Researcher: The target is a Streptomyces Knr4/Smi1-like domain-containing protein: MPPHANAGESVDWAAAERTWGTAFPHDYVTFMAEYGEGTISDFLYVLQPLPSPYWTDPDSGMRAETGTARELLTALPRPPGPAPAPDRVIAWGVTSGPDLLCWLTSDPDPDRWPVAVLGRHTPARVTVHDCGMTEFLRRLFLAAFDKCPLSGTRLWGETAPKFLHCREEQRIWDAGIDPWTTAPDPAPPRPGT

The starting design is a 92-residue minibinder: SFRELFDINPSKETLEEISELFVKFVKAKSVNNEDEAEFYLKELIDFLRENGINKLADVLTYMKKHLFDEDFYEVFYKFSKRLEMLLAKEIR

Computed backbone of the complex, before any changes:
């Protein structure tokens, strides 16, 4: 999955670390530099750590979705065994399935944070995967888990994933083209269709 | 075009209110707060009709009718994402 020509995010990592009280995994820092805040194959949205200009919510991005993840964990019935503490998760991604993709942040070394998947509309569950963000994505594209870890299979074994930064996706929509199908912009959902 | 859903060229103040209500709806839906999700979607629909923005109000009325369907996200996720992106661009 190569980044497109104007991909990448210029992140103030000092400000991000002050905001979050932690450093971030090196694979995520590298991902932000090369790709930035954007969407993989119209399915998986990767969050930036600071307020995003591409959405109307001033707390948008990682802060908003981390708040959602923590609220869902507080409200859900406890799964068998140790459950992640709500204050020990940070969301890095959201799917259209919709799942939340998080790090468990208990280890003081961010490069050791495992990935947790929190289902929003499946039976309330959390699954934990002993890998970082980019290794999680790699295993997803290679179908290298025992089963698809996400409620939607769009990226499971995907051989041609496509990334669009939010600004590039917006530019293509503004041109009247669906950036994911290359067809003309589809009609909105309507009654009686 | 997607922009035609607004019928007219709304003021920035009108767009900001649409955005505020839609963000409240999205946040309520994302945490499974069904009562708040329905409340803010209804508030947004009413606001749109009061301001003569009937095409968008019609789409959101259809969305509200299906708000608790099992396939809600499959049908409406792309529309919701595009609406948020358009509002952010137009308010900027």

How does it sit?

Modeller: The structures and binding outcomes here are all computed, not measured. The binder's fourth helix supplies most of the interface, with Lys78, Lys81, Arg82 and Lys89 pairing with acidic target residues, and Met85 and Ala88 resting on target Trp55. Its first helix meets target Thr56, Asp57 and Thr68, and its third reaches the target's proline-rich tail, around Pro189.

Researcher: In the binder, Arg82 lies against target Trp173 and pairs with Asp185, while Val75 and Leu87 graze target Pro189 and Thr56. How does binding change with phenylalanine in place of Val75, leucine in place of Arg82 and asparagine in place of Leu87?

Modeller: Predicted binding erodes sharply, and no reliable pose emerges. Leucine cannot keep the salt bridge, which may contribute.

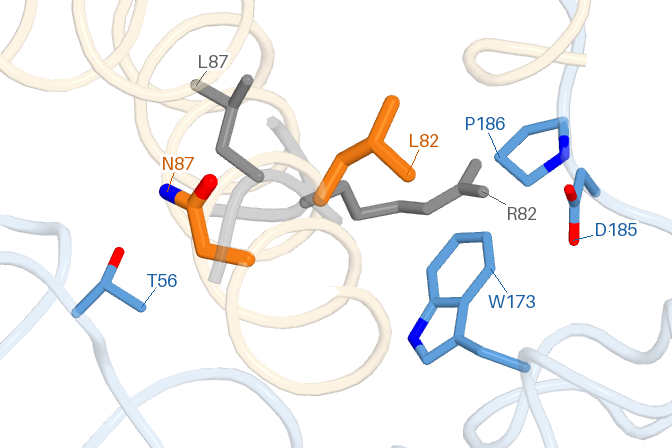
Leucine in place of Arg82 and asparagine in place of Leu87, with old side chains gray, new ones orange, and target Thr56, Trp173 and Asp185 blue. Only one of the repeated predictions is pictured each time, with dashes for its possible hydrogen bonds; the text follows the consensus of the predictions, so the two can differ.

Researcher: Binder Lys27 pairs with target Asp57, Tyr73 hydrogen-bonds to target His121, and Lys78 pairs with target Asp42 and Asp178. Suppose we have histidine in place of Lys27, phenylalanine in place of Tyr73 and aspartate in place of Lys78. Is that a poorer binder?

Modeller: Yes, a far poorer one is predicted, with no dependable placement. Removing two positive charges and facing acids with another acid probably hurts.

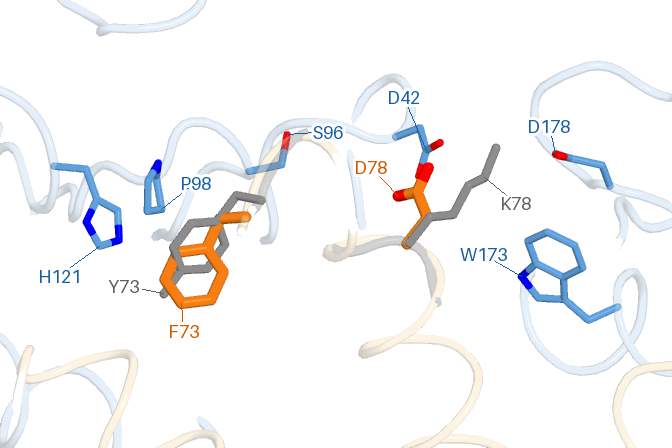
Phenylalanine in place of Tyr73 and aspartate in place of Lys78, overlaid on the earlier pose beside target Asp42, His121 and Asp178.

Researcher: Binder Met85 nestles against target Trp55, Glu169 and Gln170. Is binding gained or reduced with phenylalanine in place of both Met85 and Tyr73, plus lysine in place of Leu87?

Modeller: Greatly reduced in the prediction, which leaves the pose uncertain. A rigid ring may not fit where flexible methionine does, though that substitution isn't isolated.

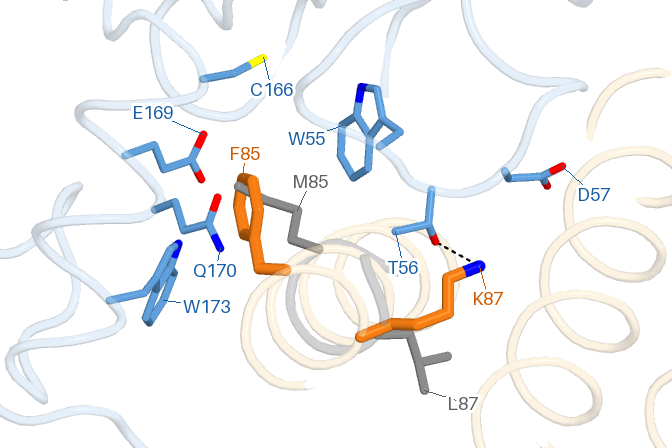
Phenylalanine in place of Met85 and lysine in place of Leu87, near target Trp55, Thr56 and Gln170.

Researcher: Binder Ser30 brushes target Thr68, Leu72 and Arg120, while binder Lys55 has no steady partner. Is the variant with glycine in place of Ser30 and asparagine in place of Lys55 worse than the running best?

Modeller: No, it's predicted to bind better and becomes the running best. Neither position gains contacts, so the cause is unclear. Elsewhere, binder Phe2, Tyr77 and Met85 gain packing, while Tyr62, Phe76 and Lys78 lose some.

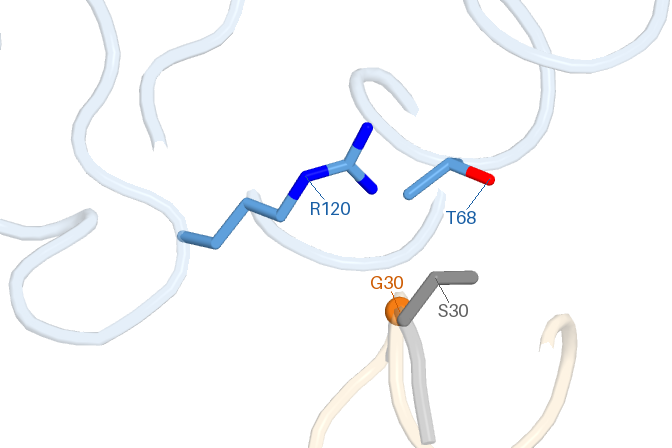
Glycine in place of Ser30, beside target Thr68 and Arg120.

Researcher: Binder Lys27 and Arg82 form salt bridges, while Phe72 makes no lasting contact. Sort arginine in place of Lys27, tyrosine in place of Phe72 and valine in place of Arg82: stronger binder, weaker binder or no change?

Modeller: A much weaker binder, as modelled, without a credible pose. Losing Arg82's hold on target Trp173 and Asp185 is again a suspect.

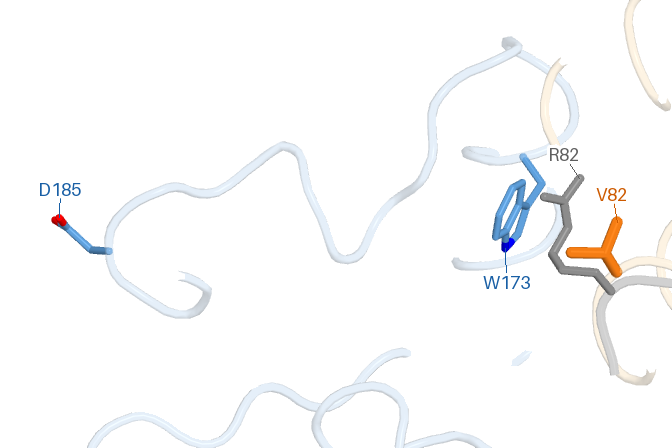
Valine in place of Arg82, beside target Trp173 and Asp185.

Researcher: Binder Lys78 pairs with target Asp42, Lys81 engages target Thr39, Trp55 and Glu169, and Glu84 also touches that tryptophan. Do tryptophan in place of Lys78, valine in place of Lys81 and phenylalanine in place of Glu84 strengthen or weaken the complex?

Modeller: They weaken the predicted complex severely, leaving its arrangement unresolved. Hydrophobic side chains presumably cannot make up for two lost salt bridges.

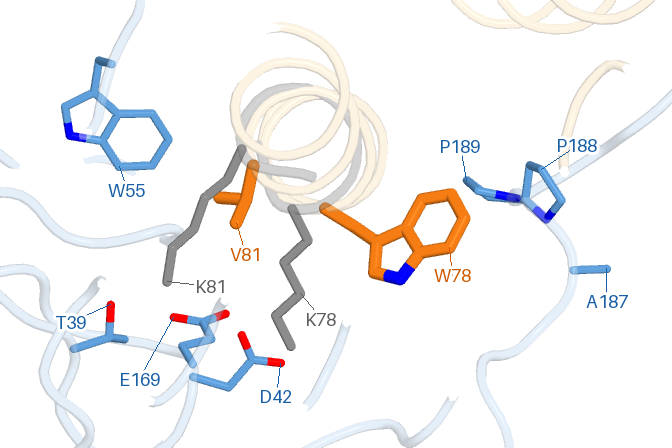
Tryptophan in place of Lys78 and valine in place of Lys81, overlaid on the earlier pose with target Thr39, Asp42, Trp55 and Glu169.

Researcher: Binder Lys27 pairs with target Asp57, Gly30 skims the surface, and Val31 rests on target Thr68 and Glu71. What happens with asparagine in place of Lys27, tyrosine in place of Gly30 and glutamate in place of Val31?

Modeller: Computed binding falls steeply, and no pose is trustworthy. The lost salt bridge, crowding by tyrosine or repulsion from target Glu71 could each contribute.

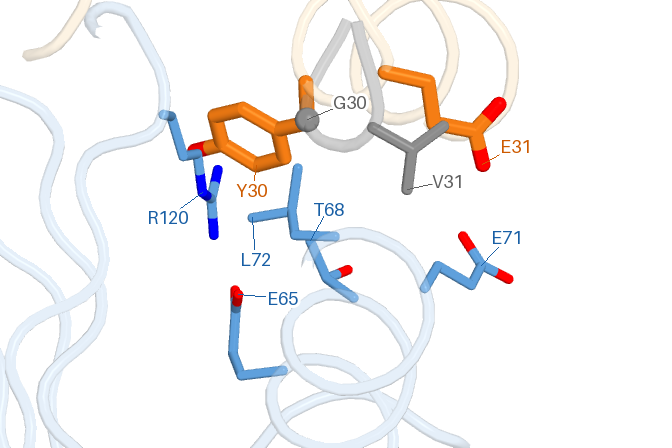
Tyrosine in place of Gly30 and glutamate in place of Val31, near target Thr68, Glu71 and Arg120.

Researcher: Binder Ser1 lightly touches the target's tail. Suppose we have phenylalanine in place of Ser1 and glutamine in place of Val31, against target Thr68 and Glu71. Would the binder be poorer?

Modeller: Yes, far poorer by prediction. Yet Gln31 keeps both neighbours and Phe1 meets target Pro188. Other contacts shift, with binder Asn32 losing its hydrogen bond to target His121, but they don't readily explain so large a drop.

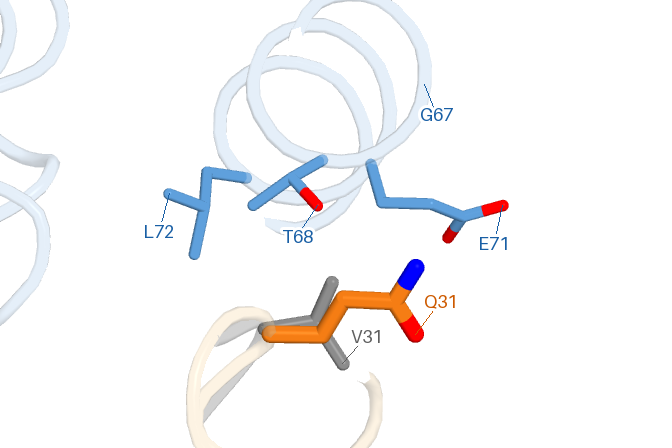
Glutamine in place of Val31, beside target Thr68, Glu71 and Leu72.

Researcher: Binder Phe2 rests on target Pro188, Glu20 has no regular partner, and Lys81 bonds to target Thr39 and Glu169. Is binding gained or reduced with isoleucine in place of both Phe2 and Glu20, plus arginine in place of Lys81?

Modeller: Neither; predicted binding is about the same, so the running best stays. Ile2 leaves the proline, and Arg81 lies against target Tyr45 and Trp55 without lysine's polar bonds. New contacts, including a hydrogen bond from binder Gly30's backbone to target Arg120, may compensate.

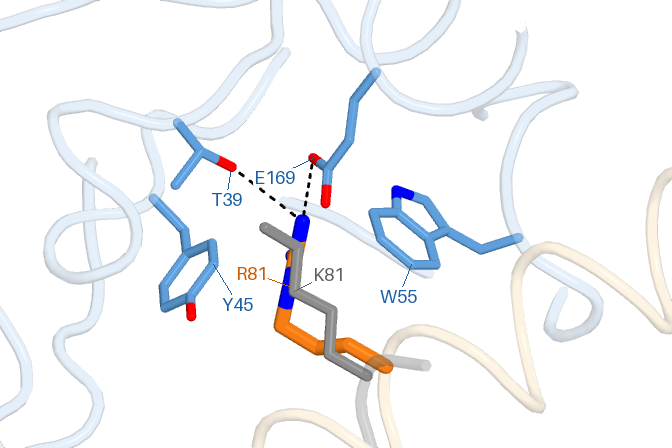
Arginine in place of Lys81, among target Thr39, Tyr45, Trp55 and Glu169.

Researcher: Binder Lys89 pairs with target Asp174, Phe2 touches target Pro188, and Met63 lacks a steady contact. Is a variant with leucine in place of Phe2, arginine in place of Met63 and valine in place of Lys89 worse than the running best?

Modeller: Yes, far worse in the modelling, with no convincing placement. Valine's inability to pair with the aspartate is one plausible cause.

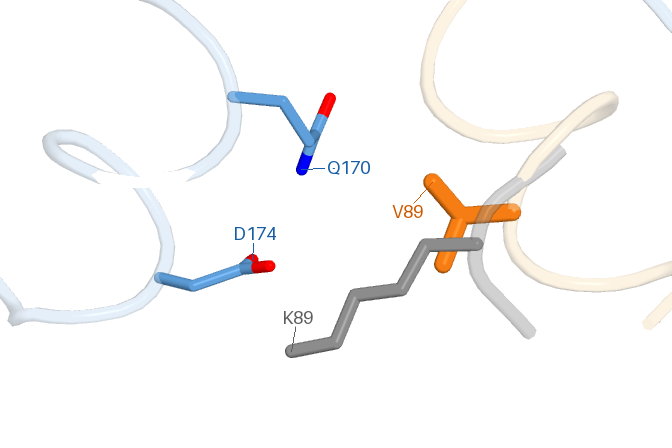
Valine in place of Lys89, near target Gln170 and Asp174.

Researcher: Binder Phe2, Lys78 and Arg82 meet target Pro188, Asp42 and Asp185, respectively. Sort isoleucine in place of Phe2, alanine in place of Lys78 and lysine in place of Arg82: stronger, weaker or no change?

Modeller: Much weaker, by prediction, and the pose is doubtful. Alanine forfeits a salt bridge, and lysine may not reproduce arginine's flat contact with target Trp173.

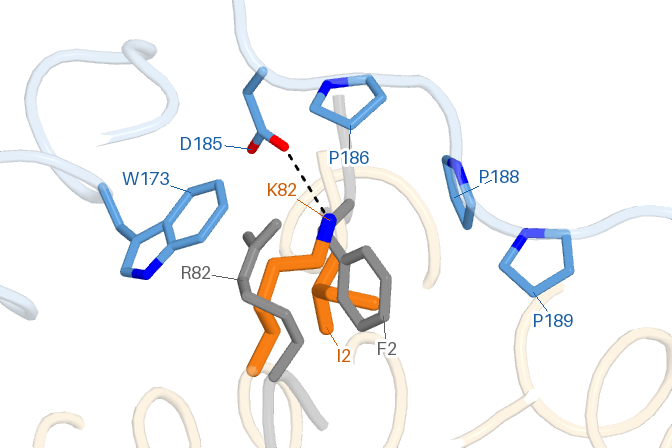
Lysine in place of Arg82 and isoleucine in place of Phe2, with target Trp173, Asp185 and Pro188.

Researcher: Binder Val59 grazes the target's tail, and Lys89 holds target Asp174. Do glutamine in place of Val59 and phenylalanine in place of Lys89 strengthen or weaken the complex?

Modeller: They are expected to weaken it greatly, and no clear pose appears. A second loss involving Lys89 suggests its charge matters, though neither variant changes it alone.

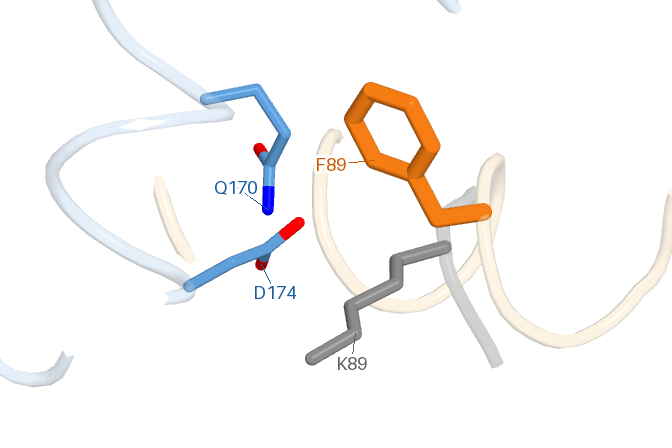
Phenylalanine in place of Lys89, near target Gln170 and Asp174.

Researcher: Binder Tyr73 sits against target Pro98 and His121, Glu74 brushes target Ser96, and Phe79 meets target Pro189. How does binding respond to serine in place of Tyr73, isoleucine in place of Glu74 and arginine in place of Phe79?

Modeller: Modelled binding erodes badly, with no reliable placement. Removing two aromatic rings probably costs packing against the target's prolines.

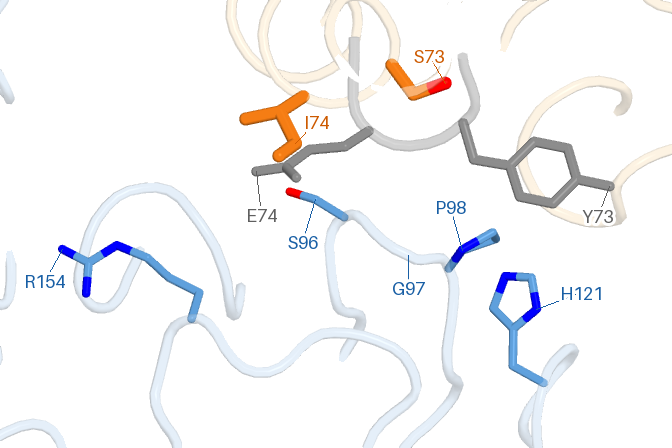
Serine in place of Tyr73 and isoleucine in place of Glu74, near target Ser96, Pro98 and His121.

Researcher: Binder Lys29 just reaches target His121, Val59 skims the tail, and Val75 has no stable contact. Suppose we have phenylalanine in place of Lys29, threonine in place of Val59 and glutamate in place of Val75. Is the binder poorer?

Modeller: No, a better one is predicted, and all three carry forward. Phe29 lies against target His121, while Thr59 rests on target Pro189 and hydrogen-bonds to its backbone. Glu75 only grazes that proline. Threonine adds a hydroxyl at about valine's size, which plausibly helps, but the credit can't be divided.

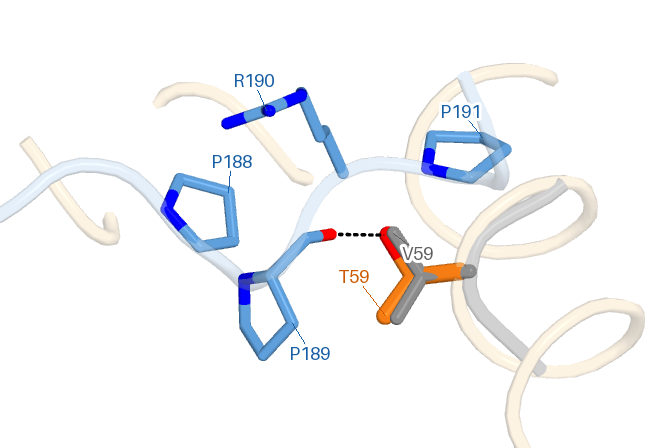
Threonine in place of Val59, beside target Pro188 through Pro191.

Researcher: Binder Met63 now touches target Pro189, Lys65 has no consistent partner, and Glu84 lies on target Trp55. Is binding gained or reduced with phenylalanine in place of Met63, glutamate in place of Lys65 and glutamine in place of Glu84?

Modeller: Gained, as computed, making this the running best. Phe63 and Gln84 keep those partners, while binder Glu65, Asp58 and Thr61 pick up target Pro191. Broader contact with the tail may outweigh packing lost by binder Met85.

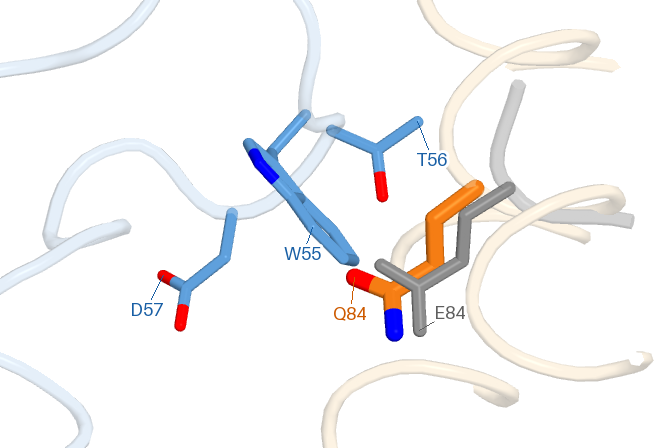
Glutamine in place of Glu84, beside target Trp55, Thr56 and Asp57.

Researcher: Binder Asp58 pairs with target Arg190, Tyr73 covers target Pro98 and His121, and Glu75 brushes target Pro189. Is the variant with glutamate in place of Asp58, glycine in place of Tyr73 and alanine in place of Glu75 worse than the running best?

Modeller: Yes, it's predicted to be worse. Glu58 loses the salt bridge despite keeping the charge, Gly73 merely skims target Ser96, and Ala75 has no steady contact. The missing ring and bridge are likely reasons.

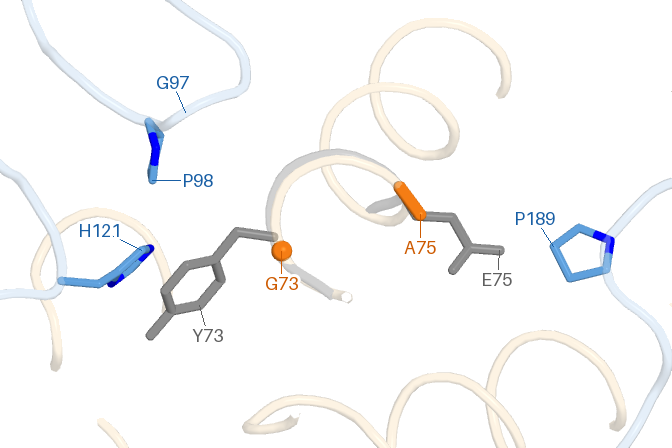
Glycine in place of Tyr73 and alanine in place of Glu75, with target Pro98, His121 and Pro189.

Researcher: Binder Leu5 touches target Pro188, Lys78 pairs with target Asp42, and Arg92 hydrogen-bonds to target Gln170 and Pro53's backbone. Sort phenylalanine in place of Leu5, isoleucine in place of Lys78 and glutamate in place of Arg92: stronger, weaker or no change?

Modeller: Weaker, by prediction. Phe5 keeps the proline contact, but Ile78 hardly reaches the target and Glu92 loses both hydrogen bonds. New packing elsewhere apparently cannot replace those polar links.

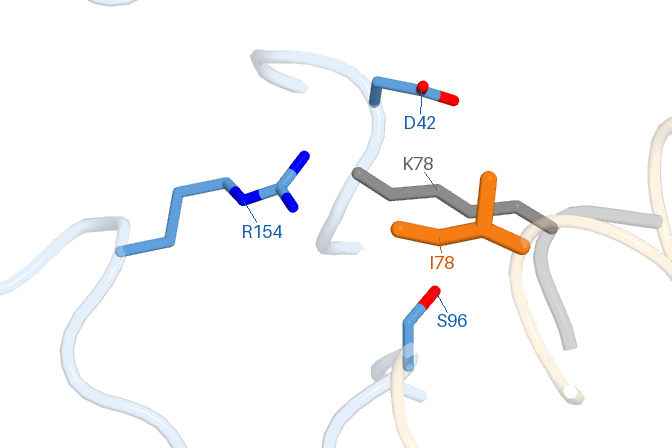
Isoleucine in place of Lys78, near target Asp42, Ser96 and Arg154.

Researcher: Which design is best overall?

Modeller: The one carrying Phe29, Gly30, Asn55, Thr59, Phe63, Glu65, Glu75 and Gln84: SFRELFDINPSKETLEEISELFVKFVKAFGVNNEDEAEFYLKELIDFLRENGINNLADTLTYFKEHLFDEDFYEEFYKFSKRLQMLLAKEIR

It is predicted to bind far better than the start, with a confidently modelled interface.

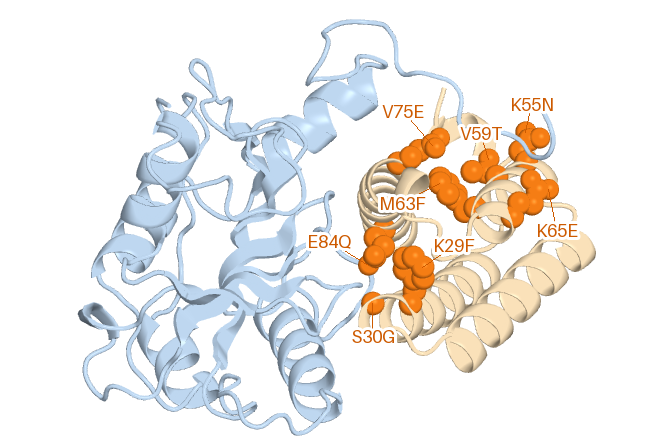
The final complex, with the target pale blue, the binder pale orange and side chains that differ from the start as orange spheres.

Researcher: What does this target want from a binder?

Modeller: The predictions favor positive side chains at binder positions 27, 78, 81, 82 and 89, facing target Asp57, Asp42, Glu169, Asp185 and Asp174, respectively. They favor aromatic rings at 29, 73 and 77 around target His121, compact valine at 31 and methionine at 85. Along the target's tail, they favor packing from binder Tyr62, Phe63 and Glu65, with polar links from Asn55, Asp58 and Thr59.

Because substitutions come in groups, each preference is an inference. Arginine appears tolerable at 81, but the predictions argue against removing the fourth helix's positive charges, stripping the ring from 73, or putting a longer polar side chain at 31.